Researcher: The target is a YigZ family protein from Vallitalea: MVEKYTTIYEDHEAEIVEKKSRFIAVIKHVETEEEVKSVLDAFRKKYWDANHHVFAYTIGLKQPYERCSDDGEPSGTAGMPVLEVIRGHALRNVMVMVTRYFGGTLLGTGGLVRAYGGSTKEAIATAAIVENILYYCMDIKVDYTLSGKVQYELLQEDYTIHHTAYLDQVVYKVLVDYPRHEAFVKKMMDLTSGVVEIVDHGLCYGEHGDGEITLHDI

The starting design is a 63-residue minibinder: QDLDFDFDKPPDAAFEFLYNLLQKNPSKEKISEFFFRFATEDFDDDDFLEALKELLEELKKEQ

Co-folded model of the target and the binder:
Amino acid sequence: MVEKYTTIYEDHEAEIVEKKSRFIAVIKHVETEEEVKSVLDAFRKKYWDANHHVFAYTIGLKQPYERCSDDGEPSGTAGMPVLEVIRGHALRNVMVMVTRYFGGTLLGTGGLVRAYGGSTKEAIATAAIVENILYYCMDIKVDYTLSGKVQYELLQEDYTIHHTAYLDQVVYKVLVDYPRHEAFVKKMMDLTSGVVEIVDHGLCYGEHGDGEITLHDI
Amino acid sequence: QDLDFDFDKPPDAAFEFLYNLLQKNPSKEKISEFFFRFATEDFDDDDFLEALKELLEELKKEQ
């Protein structure tokens, strides 16, 4: 379990042309070897007329399991460049698959390395990269007379209010970043002279991309 | 010994040398990082050869 990591959830594809050859790089989110197998089978079916279905993937967060394949390209010219680009972007739980359609001009070993690396770089650069951050998902329940004071403090300390419910009390659903959990609880108790009700729902990952934070269960 | 490359050879020979160097030294971070840069950055032949020369000089100092 890590405090944060980057991944890609939305399927993405990019194409580059190198010396008339087309390189098509496809990115998919994967968390298991079973998913890798399924994704690769679909890729080979879609690009059935290509000679090579190169891939690399990383699964897991702290000590990822990593694999690559040249799939008939010269050893080290295809899979390894793809994997090194994934590693260089510190991505987790992604698979990149690359195929090429030969365009009549040989690239040589160095050209293949740059094309497989470059197509992967282009695909990642144009993909929707997201950051998952580890939070405690906390409910903060206070009387309406204290709600303004609580909300002000949450905003001043830059805590994330994921949702607010207006019931018989005001309930703030707060995402408390992992390192600030103890300080947060102490602050809420001190701020309300102990009358706040705090419900700790445990850990989750919050996905940060382009607006609202999507929550992922652990 | 294995760090001597004849820079009068064509640029493709320099790449083959780098690839073999990586294969023989898979845990050497400087070699792996240089290979990654070659795979992802826009190198022309002169820049690549100059950078490879610098890498080899640096590696020789570590022997």
């Amino acid at each position: 379990m890590v405090e944060k990591y980057t991944t890609i959830y939305e399927d993405h594809e990019a194409e580059i042309v190198e010396k008339k050859s087309r390189f098509i790089a496809v990115i998919k989110h994967v968390e298991t070897e079973e998913e890798v197998k399924s994704v690769l089978d679909a890729f080979r079916k879609k690009y059935w007329d290509a000679n090579h279905h190169v891939f690399a993937y990383t699964i897991g967060l702290k000590q990822p399991y990593e694999r690559c394949s040249d799939d008939g390209e010269p050893s080290g010219t295809a899979g390894m460049p793809v994997l090194e680009v994934i590693r260089g972007h510190a991505l987790r739980n992604v698979m990149v698959m690359v195929t090429r359609y030969f365009g009549g001009t040989l690239l040589g070993t160095g050209g293949l390395v740059r094309a497989y690396g470059g197509s992967t770089k282009e695909a990642i650069a144009t993909a929707a990269i997201v950051e998952n951050i580890l939070y405690y998902c906390m409910d903060i329940k206070v009387d309406y007379t204290l709600s303004g004071k609580v909300q002000y403090e949450l905003l001043q300390e830059d805590y994330t209010i994921h949702h607010t419910a207006y019931l018989d009390q005001v309930v703030y659903k707060v995402l408390v970043d992992y390192p600030r959990h103890e300080a947060f609880v102490k602050k809420m108790m001190d701020l309300t002279s102990g009358v706040v009700e705090i419900v700790d729902h445990g850990l989750c990952y919050g996905e940060h991309g382009d607006g609202e934070i999507t929550l992922h269960d652990i | 010994q294995d760090l001597d490359f004849d820079f009068d050879k064509p640029p493709d020979a320099a790449f083959e040398f780098l690839y073999n160097l990586l294969q023989k030294n898979p845990s050497k971070e400087k070699i792996s990082e240089f290979f990654f840069r070659f795979a992802t950055e826009d190198f022309d032949d002169d820049d690549f050869l100059e950078a490879l020369k610098e890498l080899l000089e640096e590696l020789k100092k570590e022997q």

How does it sit on the target?

Modeller: It has no reliable predicted placement. All structures and binding effects here are computed, not measured.

Researcher: What about swapping the binder's glutamate 16 to glutamine in helix 1 and phenylalanine 38 to isoleucine in helix 2?

Modeller: Neither original residue has contacts to go on. Predicted affinity rises sharply, and both swaps carry forward. Gln16 only grazes target Ser75, and Ile38 brushes target Val113 and Arg114. Such light contacts don't explain the gain. Losing the bulky ring may relieve crowding, but neither swap is isolated.

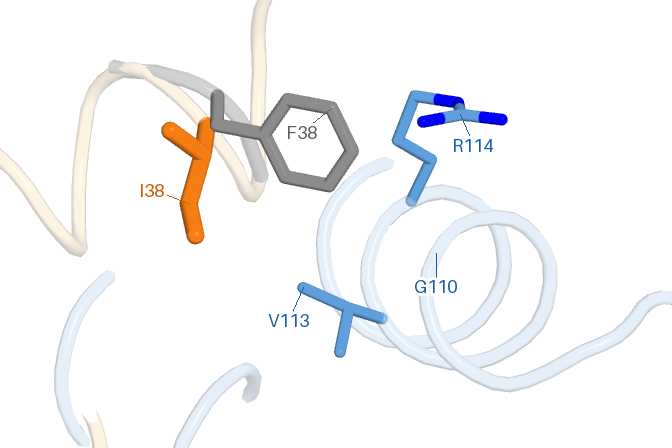
Phenylalanine 38 to isoleucine, with the old side chain gray, the new one orange, and target Gly110, Val113 and Arg114 blue. Here and below, any dashes link polar atoms that lie close in one sampled model; the discussion ignores those that don't recur across predictions.

Researcher: Building on that, alanine 39 to tyrosine?

Modeller: Ala39, in helix 2, rests against target Pro81. Predicted affinity falls steeply against the best design so far, so alanine stays. The mutant has no dependable pose, probably because the ring cannot fit where a methyl group sat.

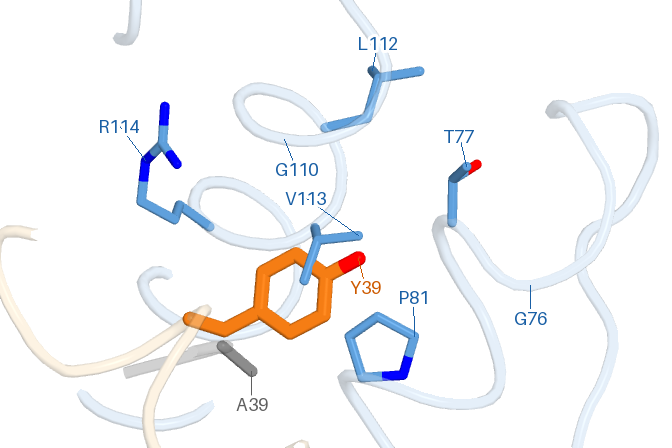
Alanine 39 to tyrosine, overlaid on the earlier pose near target Pro81, Val113 and Arg114.

Researcher: Phenylalanine 15 to leucine, with phenylalanine 43 to isoleucine?

Modeller: Phe15, in helix 1, lies against target Gly76, Thr77, Thr109 and Val113, while loop residue Phe43 makes a backbone hydrogen bond to target Arg114. The pair brings a large fall in predicted affinity and is dropped. Leu15 keeps only Thr109 and Val113, and Ile43 merely skims Arg114. Either the reduced packing or the lost bond could be responsible.

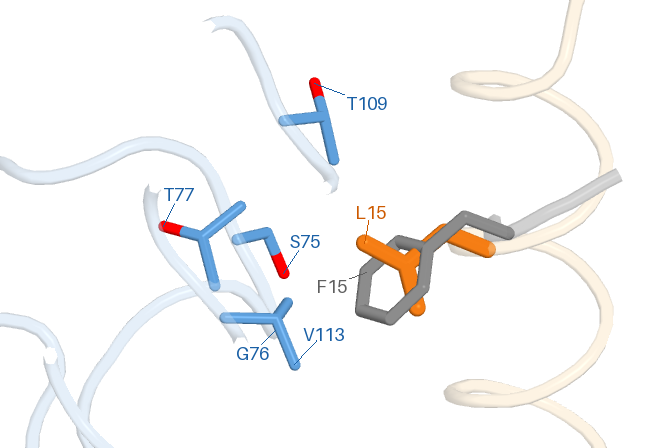
Phenylalanine 15 to leucine, with target Gly76, Thr77, Thr109 and Val113.

Researcher: And phenylalanine 15 to tyrosine?

Modeller: Starting from those same Phe15 contacts, predicted affinity rises, making this the best design so far. Tyr15 sits against target Thr109 and Gly110 and hydrogen-bonds to Arg114, while binder Asp12 gains packing against Thr109. The hydroxyl likely gives the arginine a polar partner without sacrificing the ring.

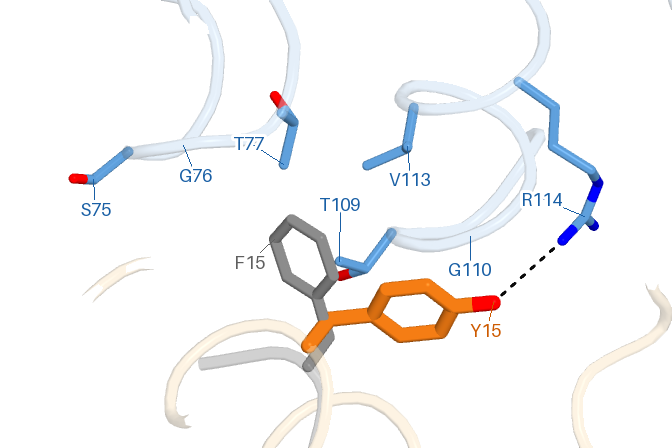
Phenylalanine 15 to tyrosine, with target Thr109, Gly110, Val113 and Arg114.

Researcher: How about aspartate 12 to asparagine plus phenylalanine 43 to valine?

Modeller: Asp12, in helix 1, touches and hydrogen-bonds to target Thr109, and Phe43 has its backbone bond to target Arg114. Predicted affinity falls a long way, and neither swap is kept. Asn12 and Val43 preserve those interactions, so the contacts leave this unexplained.

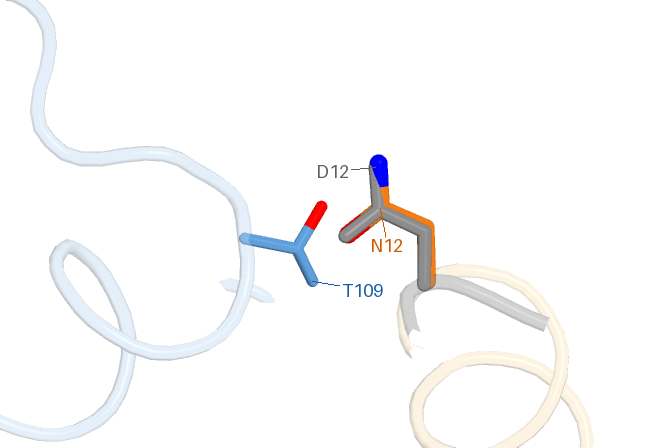
Aspartate 12 to asparagine, beside target Thr109.

Researcher: Aspartate 44 to serine?

Modeller: This loop residue has no consistent contact with the target. Predicted affinity is about unchanged, and Asp44 stays. Serine finds no lasting partner either, which may be why the swap matters little here.

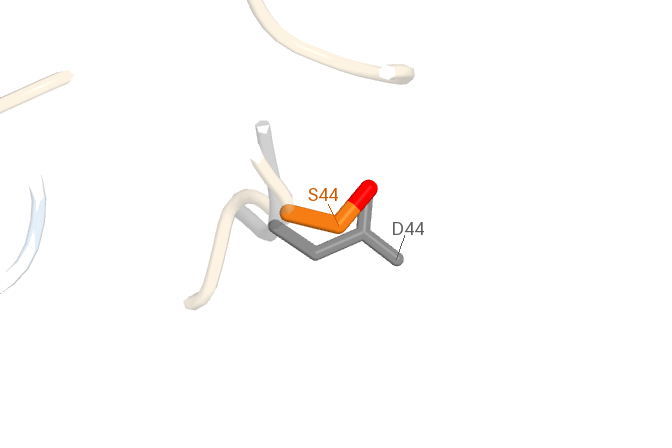
Aspartate 44 to serine, with no target residue near enough to draw.

Researcher: What does threonine 40 to glutamate do?

Modeller: Thr40, in helix 2, nestles against target Val85 and Lys121, with a backbone hydrogen bond to the lysine. Predicted affinity falls heavily, so threonine remains. Glu40 still touches Lys121 and now meets target His89, hydrogen-bonding to it, but the Val85 contact and backbone bond disappear. A compact side chain with a methyl group seems better suited beside valine than a long, charged one.

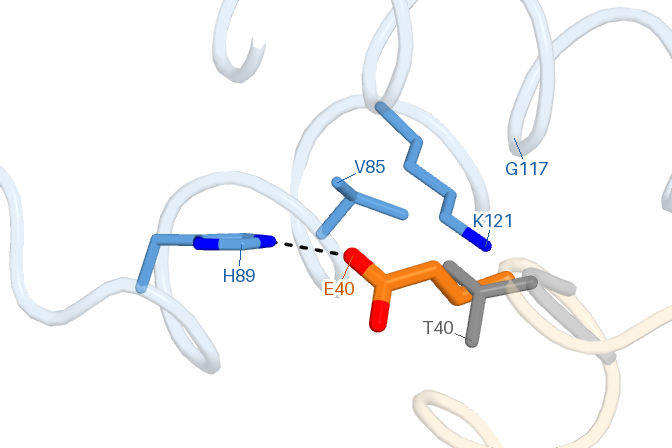
Threonine 40 to glutamate, with target Val85, His89 and Lys121.

Researcher: Phenylalanine 35 to histidine, together with aspartate 45 to glutamine?

Modeller: Phe35, in helix 2, covers target Met80, Pro81 and Glu84. Asp45, in helix 3, forms a salt bridge with target Arg114. There is a large fall in predicted affinity, and the mutant is set aside. It cannot be placed reliably. A more polar ring might pack poorly, and glutamine lacks the charge for the bridge, but their effects can't be separated here.

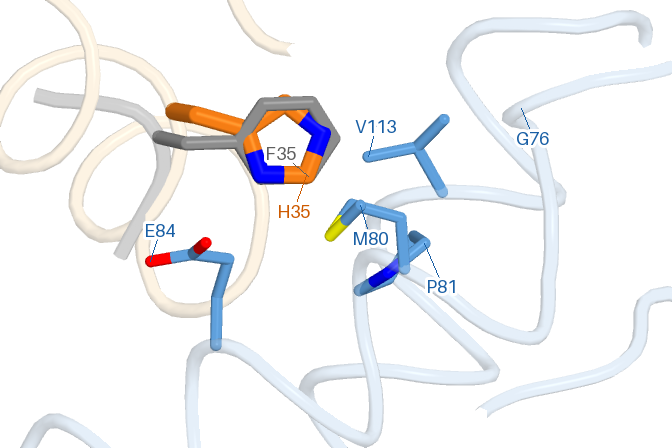
Phenylalanine 35 to histidine, with target Met80, Pro81 and Glu84.

Researcher: Alanine 39 to threonine?

Modeller: In the best design so far, Ala39 touches target Pro81 and shares a backbone-to-backbone hydrogen bond with target Gly118. Predicted affinity falls sharply, and alanine is retained. Thr39 contacts target Pro81 and Val113 but loses that bond. Binder Tyr19 also leaves target Ser75, and binder Ser32 loses its hydrogen bond to target Glu84. The branched side chain may wedge the surfaces apart.

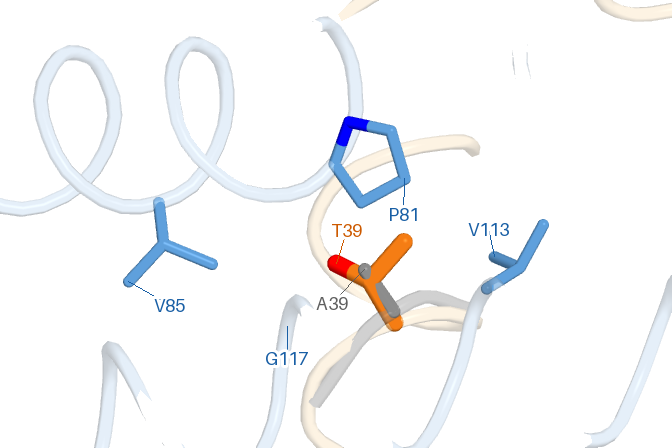
Alanine 39 to threonine, with target Pro81, Val85 and Val113.

Researcher: What about leucine 22 to lysine with alanine 39 to glycine?

Modeller: Leu22, in helix 1, leans on target Met80 and Glu84, and Ala39 has the contacts just described. Predicted affinity falls far, so both originals stay. No clear pose emerges. Lysine may disturb the nonpolar packing on methionine, while glycine removes a methyl group and could loosen the helix. Either might account for it.

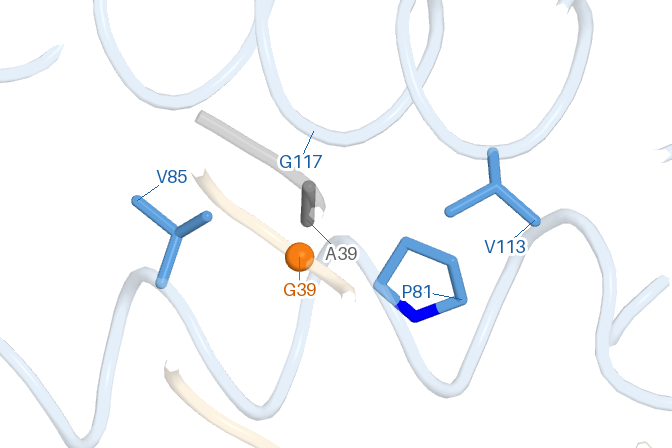
Alanine 39 to glycine, with target Pro81, Val85 and Val113.

Researcher: And alanine 39 to methionine?

Modeller: This replaces the same methyl group against target Pro81. Predicted affinity again falls steeply, and the swap is discarded. The binder's placement becomes uncertain, suggesting that even a flexible hydrophobic chain is too large for this spot.

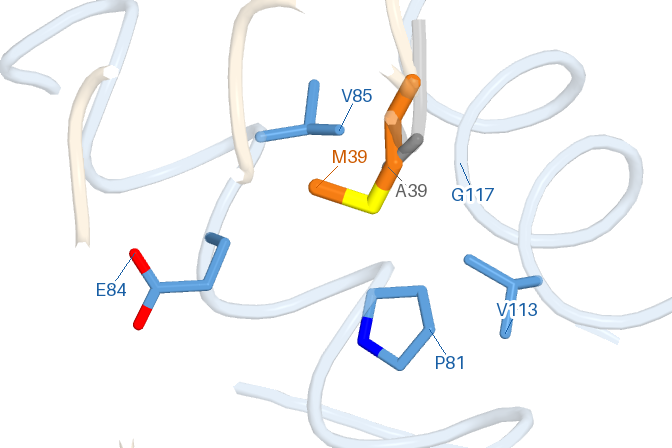
Alanine 39 to methionine, with target Pro81, Glu84, Val85 and Val113.

Researcher: Aspartate 45 to threonine, on its own?

Modeller: Asp45 supplies the salt bridge to target Arg114. The fall in predicted affinity is large, so aspartate stays. This mutant has no settled pose, like the one containing Gln45. Both remove the negative charge, which suggests the bridge helps anchor the binder.

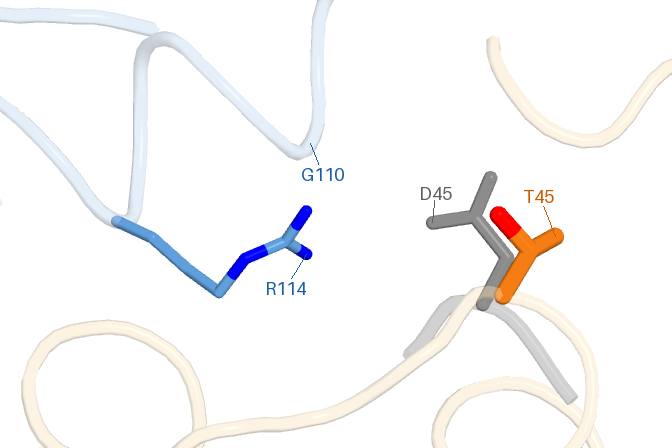
Aspartate 45 to threonine, with target Gly110 and Arg114.

Researcher: Isoleucine 38 to alanine, plus phenylalanine 43 to glutamate?

Modeller: Ile38 brushes target Val113 and Arg114, and Phe43 makes its backbone bond to that arginine. Predicted affinity rises, and both swaps join the best design so far. Ala38 and Glu43 each only graze Arg114, and the backbone bond is gone, so the contacts don't explain the gain. Less bulk at 38 or more negative charge near the arginine could help, but neither can be credited alone.

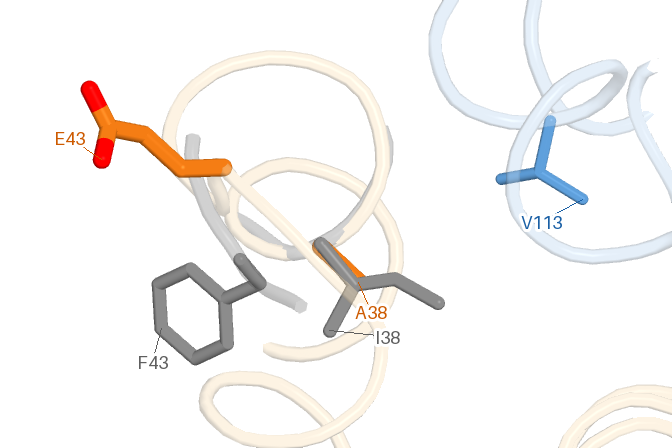
Isoleucine 38 to alanine and phenylalanine 43 to glutamate, with target Val113.

Researcher: How about tyrosine 15 to methionine and serine 32 to glutamine?

Modeller: Tyr15 lies against target Thr109 and Gly110 and bonds to Arg114. Ser32, in helix 2, hydrogen-bonds to target Glu84. Predicted affinity falls heavily, and neither swap survives. The mutant lacks a trustworthy pose. Methionine has neither ring nor hydroxyl, and glutamine may be too long to replace serine's bond, so either could contribute.

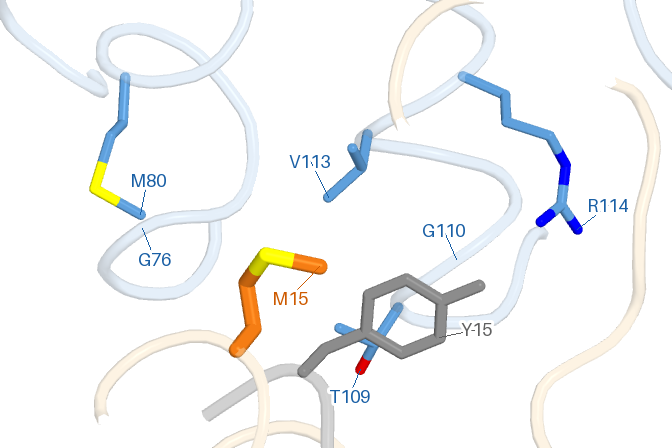
Tyrosine 15 to methionine, with target Thr109, Gly110 and Arg114.

Researcher: Aspartate 12 to threonine with aspartate 42 to tyrosine?

Modeller: Asp12 rests on target Thr109, and loop residue Asp42 lightly touches target Arg114. With a steep fall in predicted affinity, the pair is left behind. New contacts can't be assigned with confidence. Lost negative charge or added bulk in the loop might be the cause.

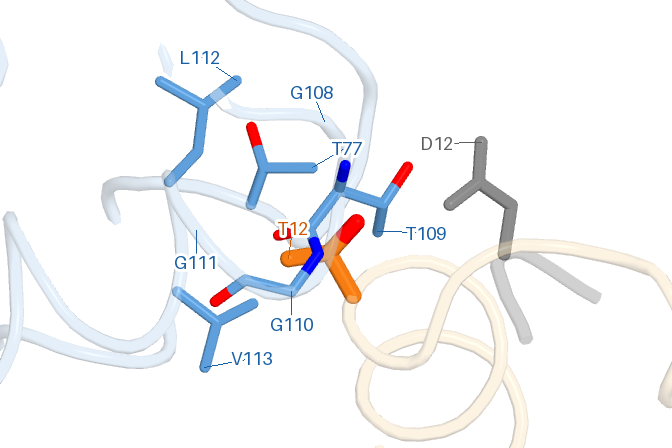
Aspartate 12 to threonine, overlaid on the earlier pose near target Thr77, Thr109 and Gly110.

Researcher: What does aspartate 44 to serine do in this background?

Modeller: Asp44 now just reaches target Arg114. Predicted affinity falls, so aspartate is kept. Ser44 makes a similarly faint contact. Charge may matter more now that the residue is near the arginine, which would fit the same swap being neutral earlier.

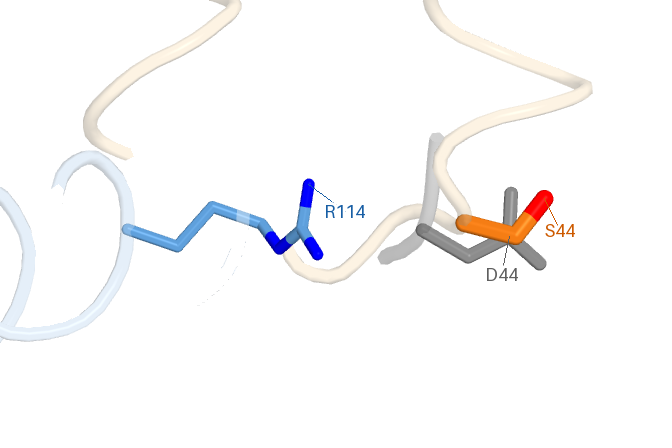
Aspartate 44 to serine, beside target Arg114.

Researcher: Which design comes out best overall?

Modeller: The one combining phenylalanine 15 to tyrosine, glutamate 16 to glutamine, phenylalanine 38 to alanine and phenylalanine 43 to glutamate: QDLDFDFDKPPDAAYQFLYNLLQKNPSKEKISEFFFRAATEDEDDDDFLEALKELLEELKKEQ

Its interface is confidently modelled, and its predicted affinity is far above the starting design's.

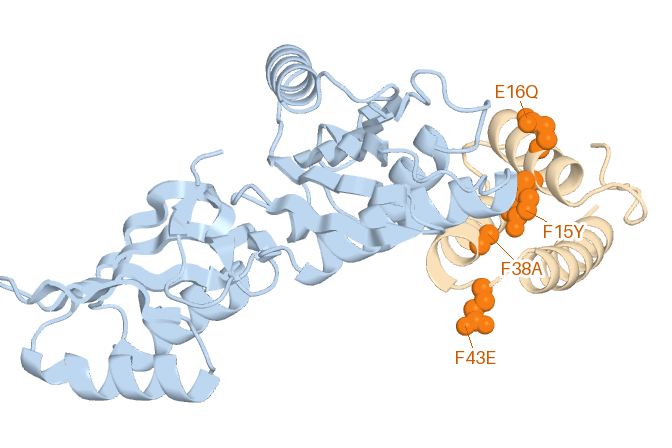
The whole final complex, with the target pale blue, the binder pale orange and side chains that differ from the start as orange spheres.

Researcher: So what does this target want from a binder?

Modeller: The predictions favor hydrophobic packing along the target helix running from Met80 to His89. Binder Tyr19, Leu22 and Phe35 gather around target Met80, and binder Phe36 covers target Val85, Gly88 and His89. Binder Ser32 adds a hydrogen bond to target Glu84. None of these is swapped alone, so their roles rest mainly on the modelled structure.

Single swaps give firmer support for tyrosine at 15 and aspartate at 45, both engaging target Arg114, for compact threonine at 40 against target Val85 and Lys121, and for alanine at 39. More tentatively, the predictions favor a small residue at 38, an acidic loop from 42 to 44, and keeping Asp12 against target Thr109. They disfavor enlarging position 39, putting a long acidic side chain at 40, and removing negative charge near target Arg114.